Engineer: A site made mostly of β-strands poses a double problem: a binder has to satisfy polar backbone groups while fitting around a mix of greasy and charged side chains. Here the site belongs to a secernin-2-like protein, and the design is an 81-residue minibinder.

The target sequence is: MYFESCDTFVVFPPQTENNKVIFGKNSDRRAGEVQEVVYIPRTKYDTKSKVECTFIEVDQVSQTNAVILSKPSWMWGAEMGANEHGVVVGNEAVFTKVKEDDDGQERLLGMDLLRLSLERANSAEHAVNVITDLLETYGQGGPCEERVDAIEYHNSFLIADVNEAWILETAGRLWAAERVVSGFRNISNCLSIETKIDAKCENLLDQAKRRGLWDGTQPFNFSQVFTEEVER

The starting binder is: MMEDVIIELSDDDDDDDDDDDGTIRVIFDFRRGGRRHTLIAGLSRDGTLTITLYDDDGDDVATVDVDDERVPVIRFPYRQR

This is the structural model for those sequences.
């Protein structure tokens, strides 16, 4: 069992030419996996429709955005993509100390959350809200590879539009987010949000304390509190 | 086979590009048979998808315009046998 090391990054003007925002991801997936580039057009749905994600159904919205996705063929979700509103999202695996949903039960994959956000959001901040609402409602979990021995991990996201980017990092159903409006920012396979937390789930600090991960006396540092080191 | 993906986002009012047919351009660099290829997918504001494949020399070898009624799938198998 092994992981591929990946980076997702964003760069804003003036570090870029021609006043463009550049968003990039590299991936080195295992030999034998099939990667697809797919276009999914804007689609309308009846009230109370459901969408079948990789493992579970969730409520569908009345209209989805057109999206371009780069995804493994076996799953519904995607590792990165963009939508018609100029929202882009990339996903990375992270390892955290929050374990109660690591029970083998199938939930939303990070890559499912990525696709759902692109299909529903019209801005980077809106995409953060789509992901966090779904995460709190349905949780995350399930195998992220076709192999029977695939391990489970939690998820981080780099989310951008022409105006801003957000890093969104999750630990089970808990989350924190950091806003970026200039320069360069990346994510990889480690939690990276420290003390600059521009949005968070309501009970984040309380839950860290109840789990014995933070004693309440030091400045709250998300990565320090929740990171779990794992062998690759 | 390694894959790099670059997405360029621009404001609709960007005035210095001469062939801007949309606000989103997704660029895939990949290798097949030891040769480098670049695939560029552009999504214009009217929802038109254009896909152009370039070879090692930067010459376009195919362009496809796709309407809303088709869902193209382009596969990049890692080390396919």
């Amino acid at each position: 069992m092994y992981f591929e090391s990946c980076d997702t990054f964003v760069v804003f003007p003036p570090q870029t030419e021609n006043n463009k925002v550049i968003f990039g991801k590299n991936s080195d997936r295992r030999a034998g996996e099939v990667q697809e580039v797919v276009y999914i057009p804007r689609t309308k749905y009846d009230t109370k429709s459901k969408v079948e994600c990789t493992f579970i159904e969730v409520d569908q919205v009345s209209q989805t955005n057109a999206v371009i996705l780069s995804k493994p063929s076996w799953m519904w979700g995607a590792e990165m993509g963009a939508n018609e509103h100029g929202v882009v999202v990339g996903n990375e695996a992270v390892f955290t100390k929050v374990k109660e949903d690591d029970d083998g039960q199938e939930r939303l994959l990070g890559m499912d959350l990525l696709r759902l956000s692109l299909e529903r959001a019209n801005s980077a901040e809106h995409a953060v809200n789509v992901i966090t609402d779904l995460l709190e409602t349905y949780g995350q979990g399930g195998p992220c590879e076709e192999r029977v021995d695939a391990i489970e991990y939690h998820n981080s996201f780099l989310i951008a539009d022409v105006n801003e980017a957000w890093i969104l990092e999750t630990a089970g159903r808990l989350w924190a987010a950091e806003r970026v409006v200039s320069g360069f920012r990346n994510i990889s396979n480690c939690l990276s949000i420290e003390t600059k937390i521009d949005a968070k789930c309501e009970n984040l600090l309380d839950q860290a304390k109840r789990r014995g991960l933070w004693d309440g006396t030091q400045p709250f540092n998300f990565s320090q509190v929740f990171t779990e080191e794992v062998e690759r | 086979m390694m894959e790099d993906v670059i997405i360029e986002l621009s404001d609709d009012d960007d005035d210095d590009d001469d062939d801007d047919d949309g606000t989103i351009r997704v660029i895939f660099d990949f290798r097949r048979g030891g040769r480098r290829h670049t695939l560029i997918a552009g999504l214009s504001r009217d929802g038109t998808l254009t896909i152009t494949l370039y070879d090692d020399d930067g010459d376009d070898v195919a362009t496809v315009d796709v309407d809303d009624e088709r869902v193209p799938v382009i596969r990049f198998p890692y080390r396919q046998r």

How does it sit?

Analyst: Its first strand pairs with the target's strand from V21 to S27, its sixth pairs with target Q35 and V37, and the strands between add side-chain packing. These structures and outcomes are predictions, with no measured affinities behind them. Each mutant is compared with the baseline, the best design so far.

Engineer: What does E3→I do in the binder's first strand?

Analyst: It is predicted to be harmless, with no gain. The glutamate makes a backbone hydrogen bond to target S27, whereas the isoleucine packs against target Q35 without that bond. The trade appears even, and the baseline stays.

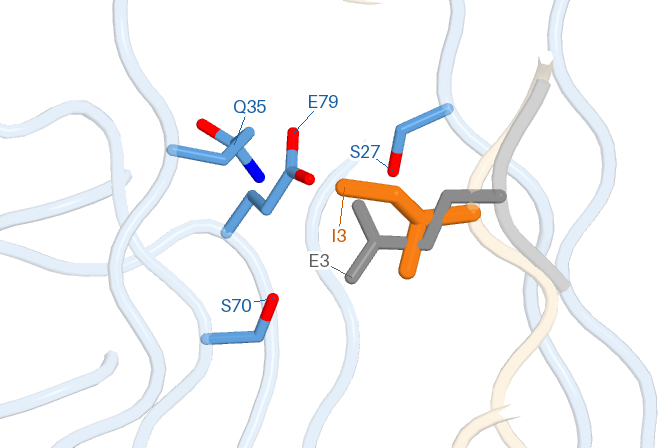
E3→I near target S27, Q35, S70 and E79, with the old side chain gray, the new one orange and target residues blue. In every panel, a dashed line is a polar contact in that particular model; the text counts only contacts that most of the models share.

Engineer: And D11→P, in the loop after that strand?

Analyst: This mutant ranks higher and becomes the baseline. The aspartate only grazes target V162, while the proline rests against target N19. Proline also restricts the backbone and removes a charge from a very acidic loop, either of which may contribute.

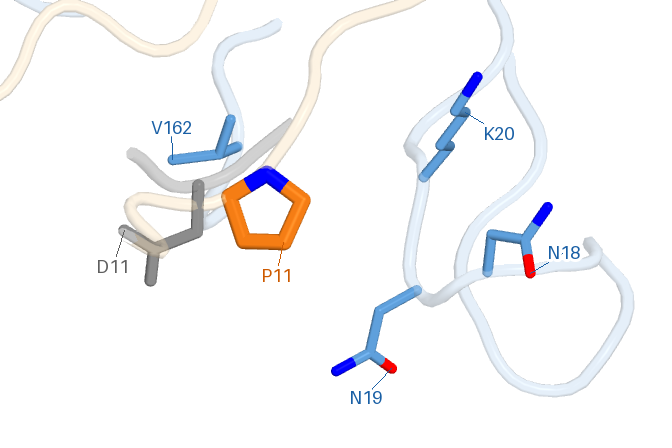
D11→P beside target N18, N19, K20 and V162.

Engineer: How about E3→Q/I7→V/F28→I/R45→Q?

Analyst: The ranking hardly moves, so none is kept. Binder Q3 retains the backbone bond to target S27 and adds a hydrogen bond to S70. In the binder's first two strands, V7 still pairs with target F23 and packs on M80 and V88, and I28 still meets target V37. Loop residue 45 loses its faint contact with target R42, E84 and H85. The smaller hydrophobic residues seem adequate, though gains and losses could be cancelling.

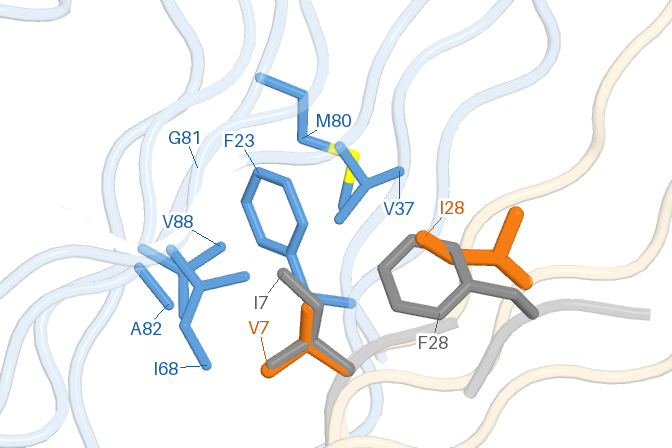
I7→V and F28→I among target F23, V37, I68, M80, G81, A82 and V88.

Engineer: What about shortening a loop side chain with E69→D?

Analyst: That is predicted to be neutral and is not carried forward. Neither acid has a steady contact with the target. Elsewhere, binder L43 picks up packing on target Y39, to no evident benefit.

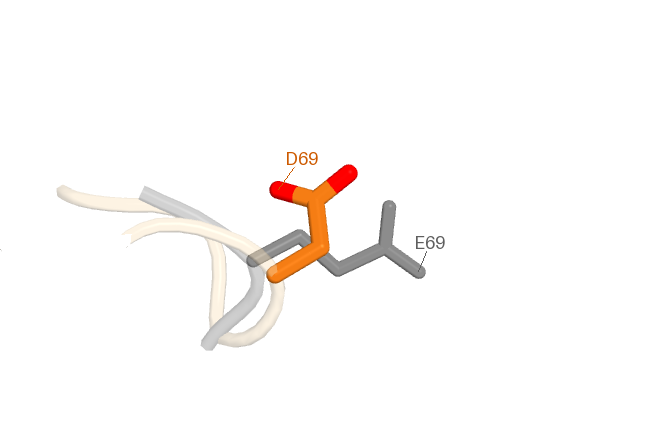
E69→D, with no target residue near enough to draw.

Engineer: Where does E3→I/V5→T/L49→A/R70→G land?

Analyst: It ranks higher, and all four substitutions enter the baseline. Binder I3 now has both the backbone bond to target S27 and packing on Q35. T5, branched like valine, keeps the pairing with target K25 and the contact with M80. In the fourth strand, A49 holds on to target Y39 but gives up I68, and in the sixth, G70 skims target P41 where arginine skimmed Y39.

New hydrogen bonds join binder M1 to target R29, backbone to backbone, and binder D4 to target N26. Binder L43 reaches target A66, while binder P72 leaves target Y39. The longer strand pairing is a plausible cause, but no single substitution can take the credit, and E3→I alone made no difference earlier.

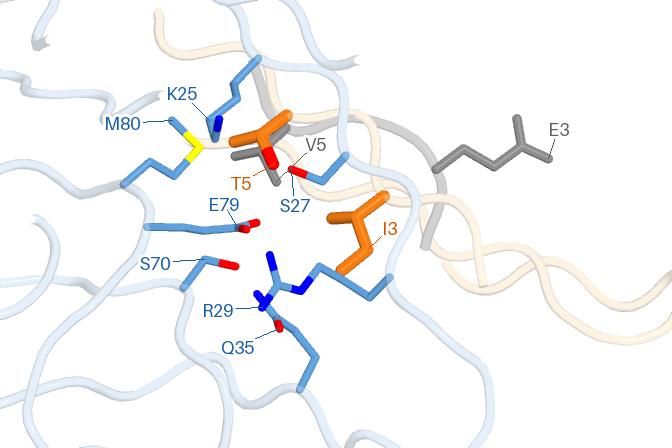
E3→I and V5→T with target K25, S27, R29, Q35, S70, E79 and M80.

Engineer: Staying on the first strand, what of E8→Y/S10→Q?

Analyst: The pair is predicted to be harmless but no better, so the baseline stands. Tyrosine packs on target K20 and I22 as glutamate does, but cannot form its salt bridge to K20. Glutamine leans on K20, which serine hardly reaches, and binder L43 gains target Y39. The added packing may offset the lost charge pair.

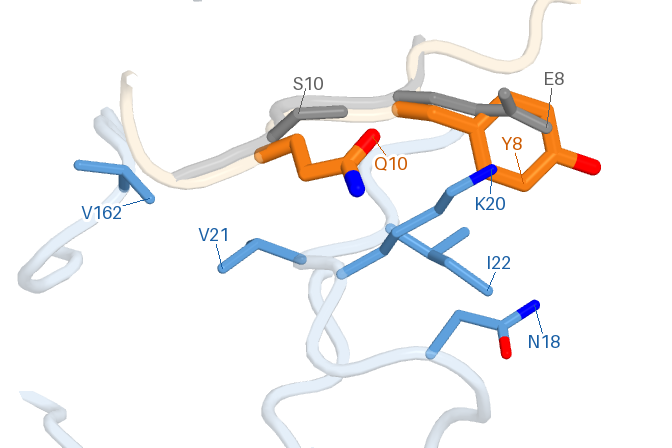
E8→Y and S10→Q beside target N18, K20, V21, I22 and V162.

Engineer: What happens with V66→Y in the fifth strand?

Analyst: It is predicted to be helpful, and is kept. Both residues pack against target Y39, but an aromatic ring offers a broader face, which probably suits that tyrosine better. Binder L43 also gains contact with Y39, while binder M2 slips off target D28.

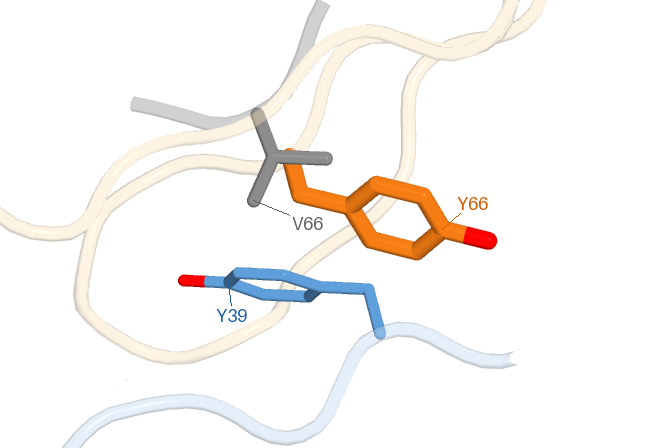
V66→Y next to target Y39.

Engineer: And F30→W in the second strand?

Analyst: That mutant ranks lower and is dropped. Phenylalanine packs on target V37, whereas tryptophan finds no stable contact with the target. The larger ring may not fit the same space and so turn away.

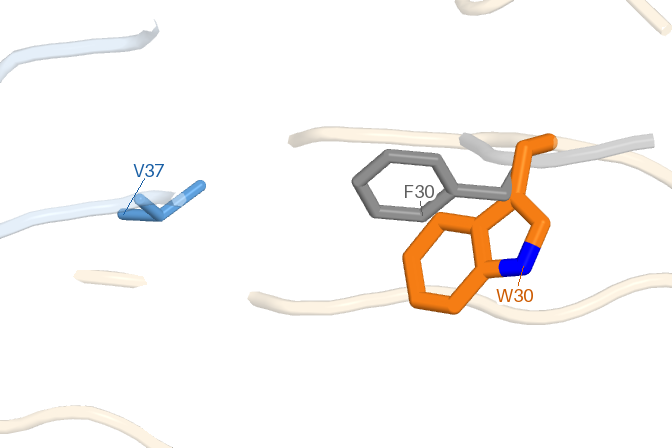
F30→W near target V37.

Engineer: How does A41→V/D68→T fare?

Analyst: It ranks higher, giving a new baseline. In the binder's third strand, position 41 packs on target I68 either way, and valine brings more nonpolar surface and a stronger preference for strands. The binder's loop residue 68 goes from brushing target Y39, P41 and R42 to having no steady contact. Binder M2 regains target D28, and binder L43 loses target Y39 and A66. Better filling beside I68 is a reasonable guess, but the two substitutions are not separated.

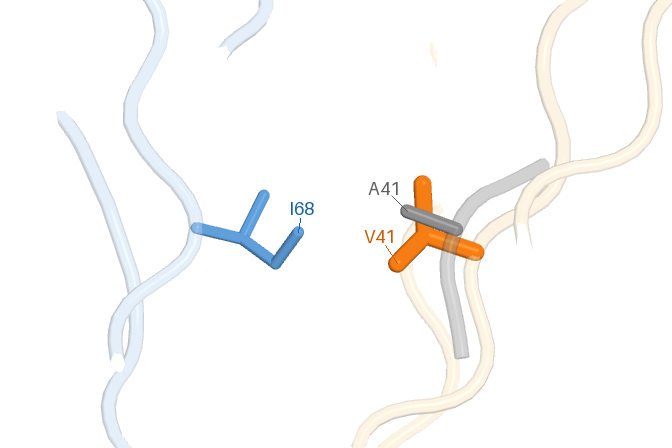
A41→V against target I68.

Engineer: What does L9→R do at the end of the first strand?

Analyst: It is predicted to be very harmful, and leucine stays. Binder L9 nestles among target V21, G86, V88 and D161. Arginine keeps the backbone bond to V21, but its side chain packs only on G86 and V162, with no salt bridge to D161. Binder E8 also loses its packing on target I22, and binder I24 on target E84. A long, charged side chain seems a poor match for this largely nonpolar pocket.

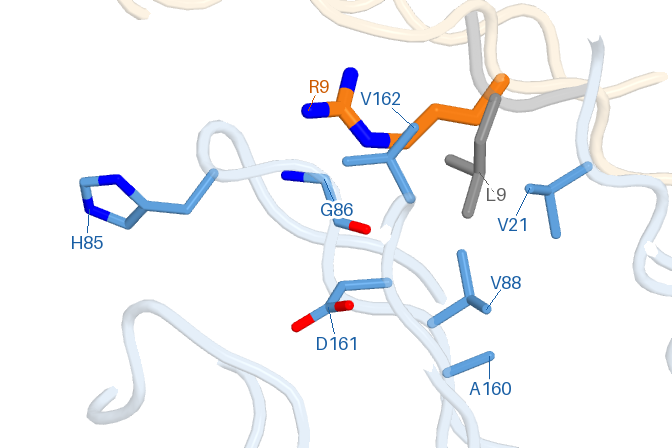
L9→R among target V21, H85, G86, V88, A160, D161 and V162.

Engineer: What about R45→H/G47→K, where a loop enters the fourth strand?

Analyst: This mutant ranks far lower and is discarded. Binder residues 45 and 46 both lose their backbone hydrogen bonds to target R42. K47 keeps glycine's backbone bond to target Y39, but presses a positive side chain against the positive R42. Repulsion is a likely cause, and the turn may also need glycine's flexibility, although this pair alone cannot assign the blame.

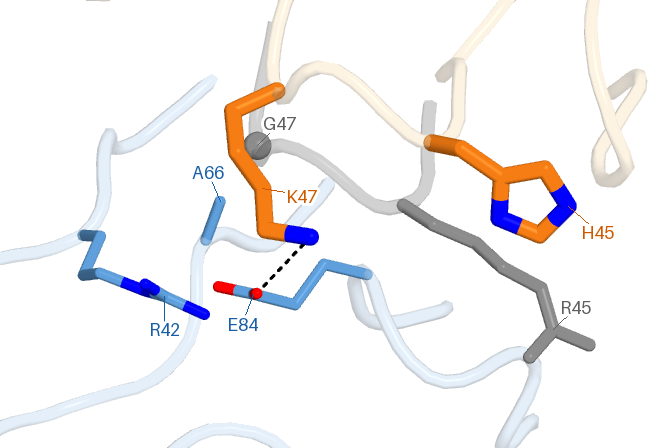
G47→K and R45→H with target R42, A66 and E84.

Engineer: Near the binder's N-terminus, what does M2→T give?

Analyst: No real change is predicted, so methionine remains. It packs on target D28, while threonine only grazes S27 and D28. Binder M1 and F30 gain contact with target Q35, and binder D46 loses its bond to target R42. These shifts are apparently minor or balance out.

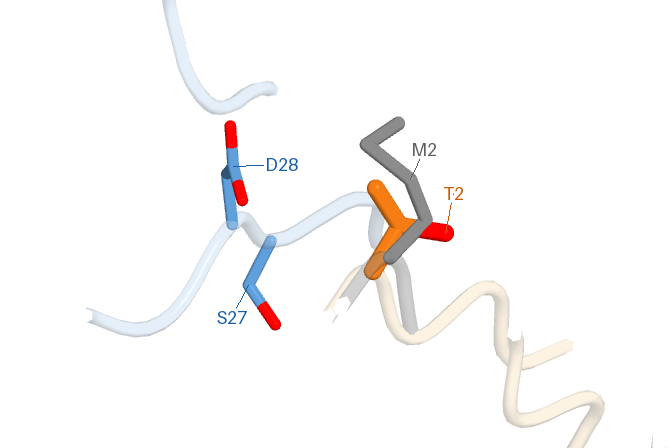
M2→T beside target S27 and D28.

Engineer: And E69→D on the present baseline?

Analyst: Again it is predicted to be harmless, and again it is left out. Either acid just brushes target P41, so side-chain length probably matters little at this fringe of the interface.

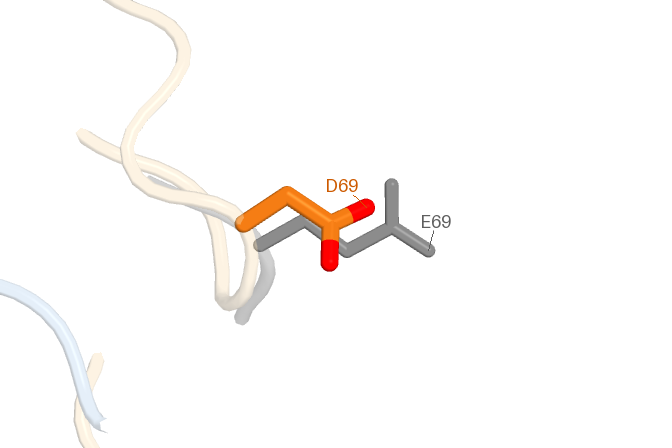
E69→D, shown without target residues because none lies close enough.

Engineer: What comes of Y66→M?

Analyst: It ranks lower, so tyrosine is retained. Methionine still packs on target Y39, and the contacts alone do not explain the drop. Since tyrosine also outranks valine here, the inference is that Y39 prefers a flat, rigid ring to a nonaromatic neighbour.

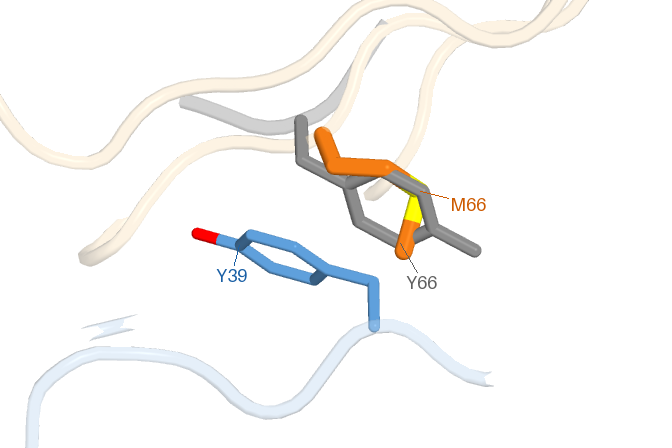
Y66→M next to target Y39.

Engineer: How does R45→H do by itself?

Analyst: It ranks about level with the baseline, which is unchanged. The backbone bond to target R42 gives way to a hydrogen bond with the backbone of target E84. Because histidine is tolerated alone, the large drop with R45→H/G47→K points to the lysine, either by itself or in that combination.

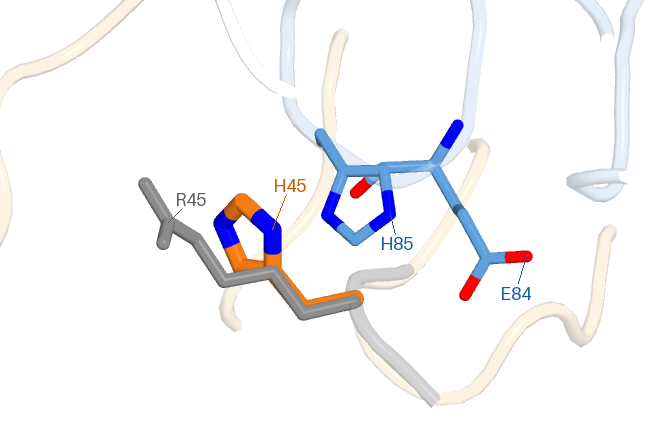
R45→H near target E84 and H85.

Engineer: And L9→M/L43→E?

Analyst: Together they are predicted to be severely harmful, and neither is kept. In the baseline, binder L9 fills the pocket at target V21 and V88, and binder L43, in the third strand, packs on target I68, N83 and E84. The mutant has no reliable modelled placement, so its contacts cannot be read. A glutamate beside E84 could bring repulsion, and methionine may fit the pocket less well, but their effects cannot be told apart.

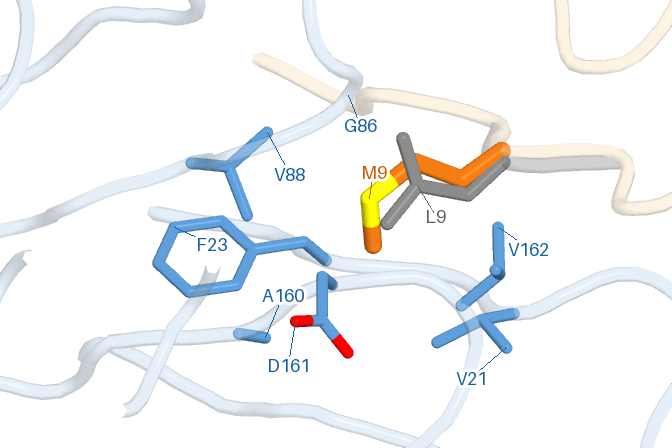
L9→M with target V21, F23, G86, V88, A160, D161 and V162.

Engineer: Which design comes out best overall?

Analyst: The one carrying E3→I/V5→T/D11→P/A41→V/L49→A/V66→Y/D68→T/R70→G. It ranks far higher than the start, and its interface is predicted with confidence.

Its sequence is: MMIDTIIELSPDDDDDDDDDDGTIRVIFDFRRGGRRHTLIVGLSRDGTATITLYDDDGDDVATVDYDTEGVPVIRFPYRQR

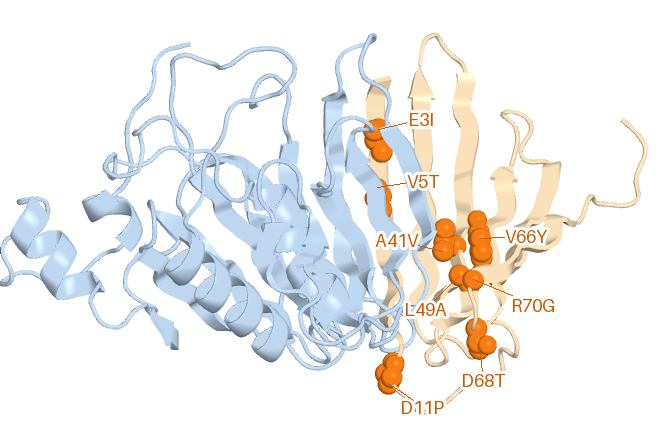
The final complex, with the target pale blue, the binder pale orange and side chains that differ from the start as orange spheres.

Engineer: So what does this target want from a binder?

Analyst: The predictions favor a long paired strand, with binder positions 1, 3, 5, 7 and 9 bonding to the backbone of target R29, S27, K25, F23 and V21. Branched side chains suit positions 3, 5 and 7, the latter two lying over target M80. Leucine at 9 fills the pocket by target V21 and V88, and proline is preferred to aspartate at 11.

Across the rest of the binder's sheet, they favor hydrophobic cover for target V37 and I68, supplied by F28, F30, L39, V41 and L43. Target Y39 is best served by an aromatic ring at binder 66, with G47 providing a backbone hydrogen bond. Binder positions 2, 45 and 69 tolerate the changes tried alone.

The things to avoid are arginine at binder 9, tryptophan at 30 and methionine at 66. With less certainty, because they come from combined substitutions, the predictions also argue against lysine at 47 beside target R42, and against replacing the leucines at 9 and 43 with methionine and glutamate.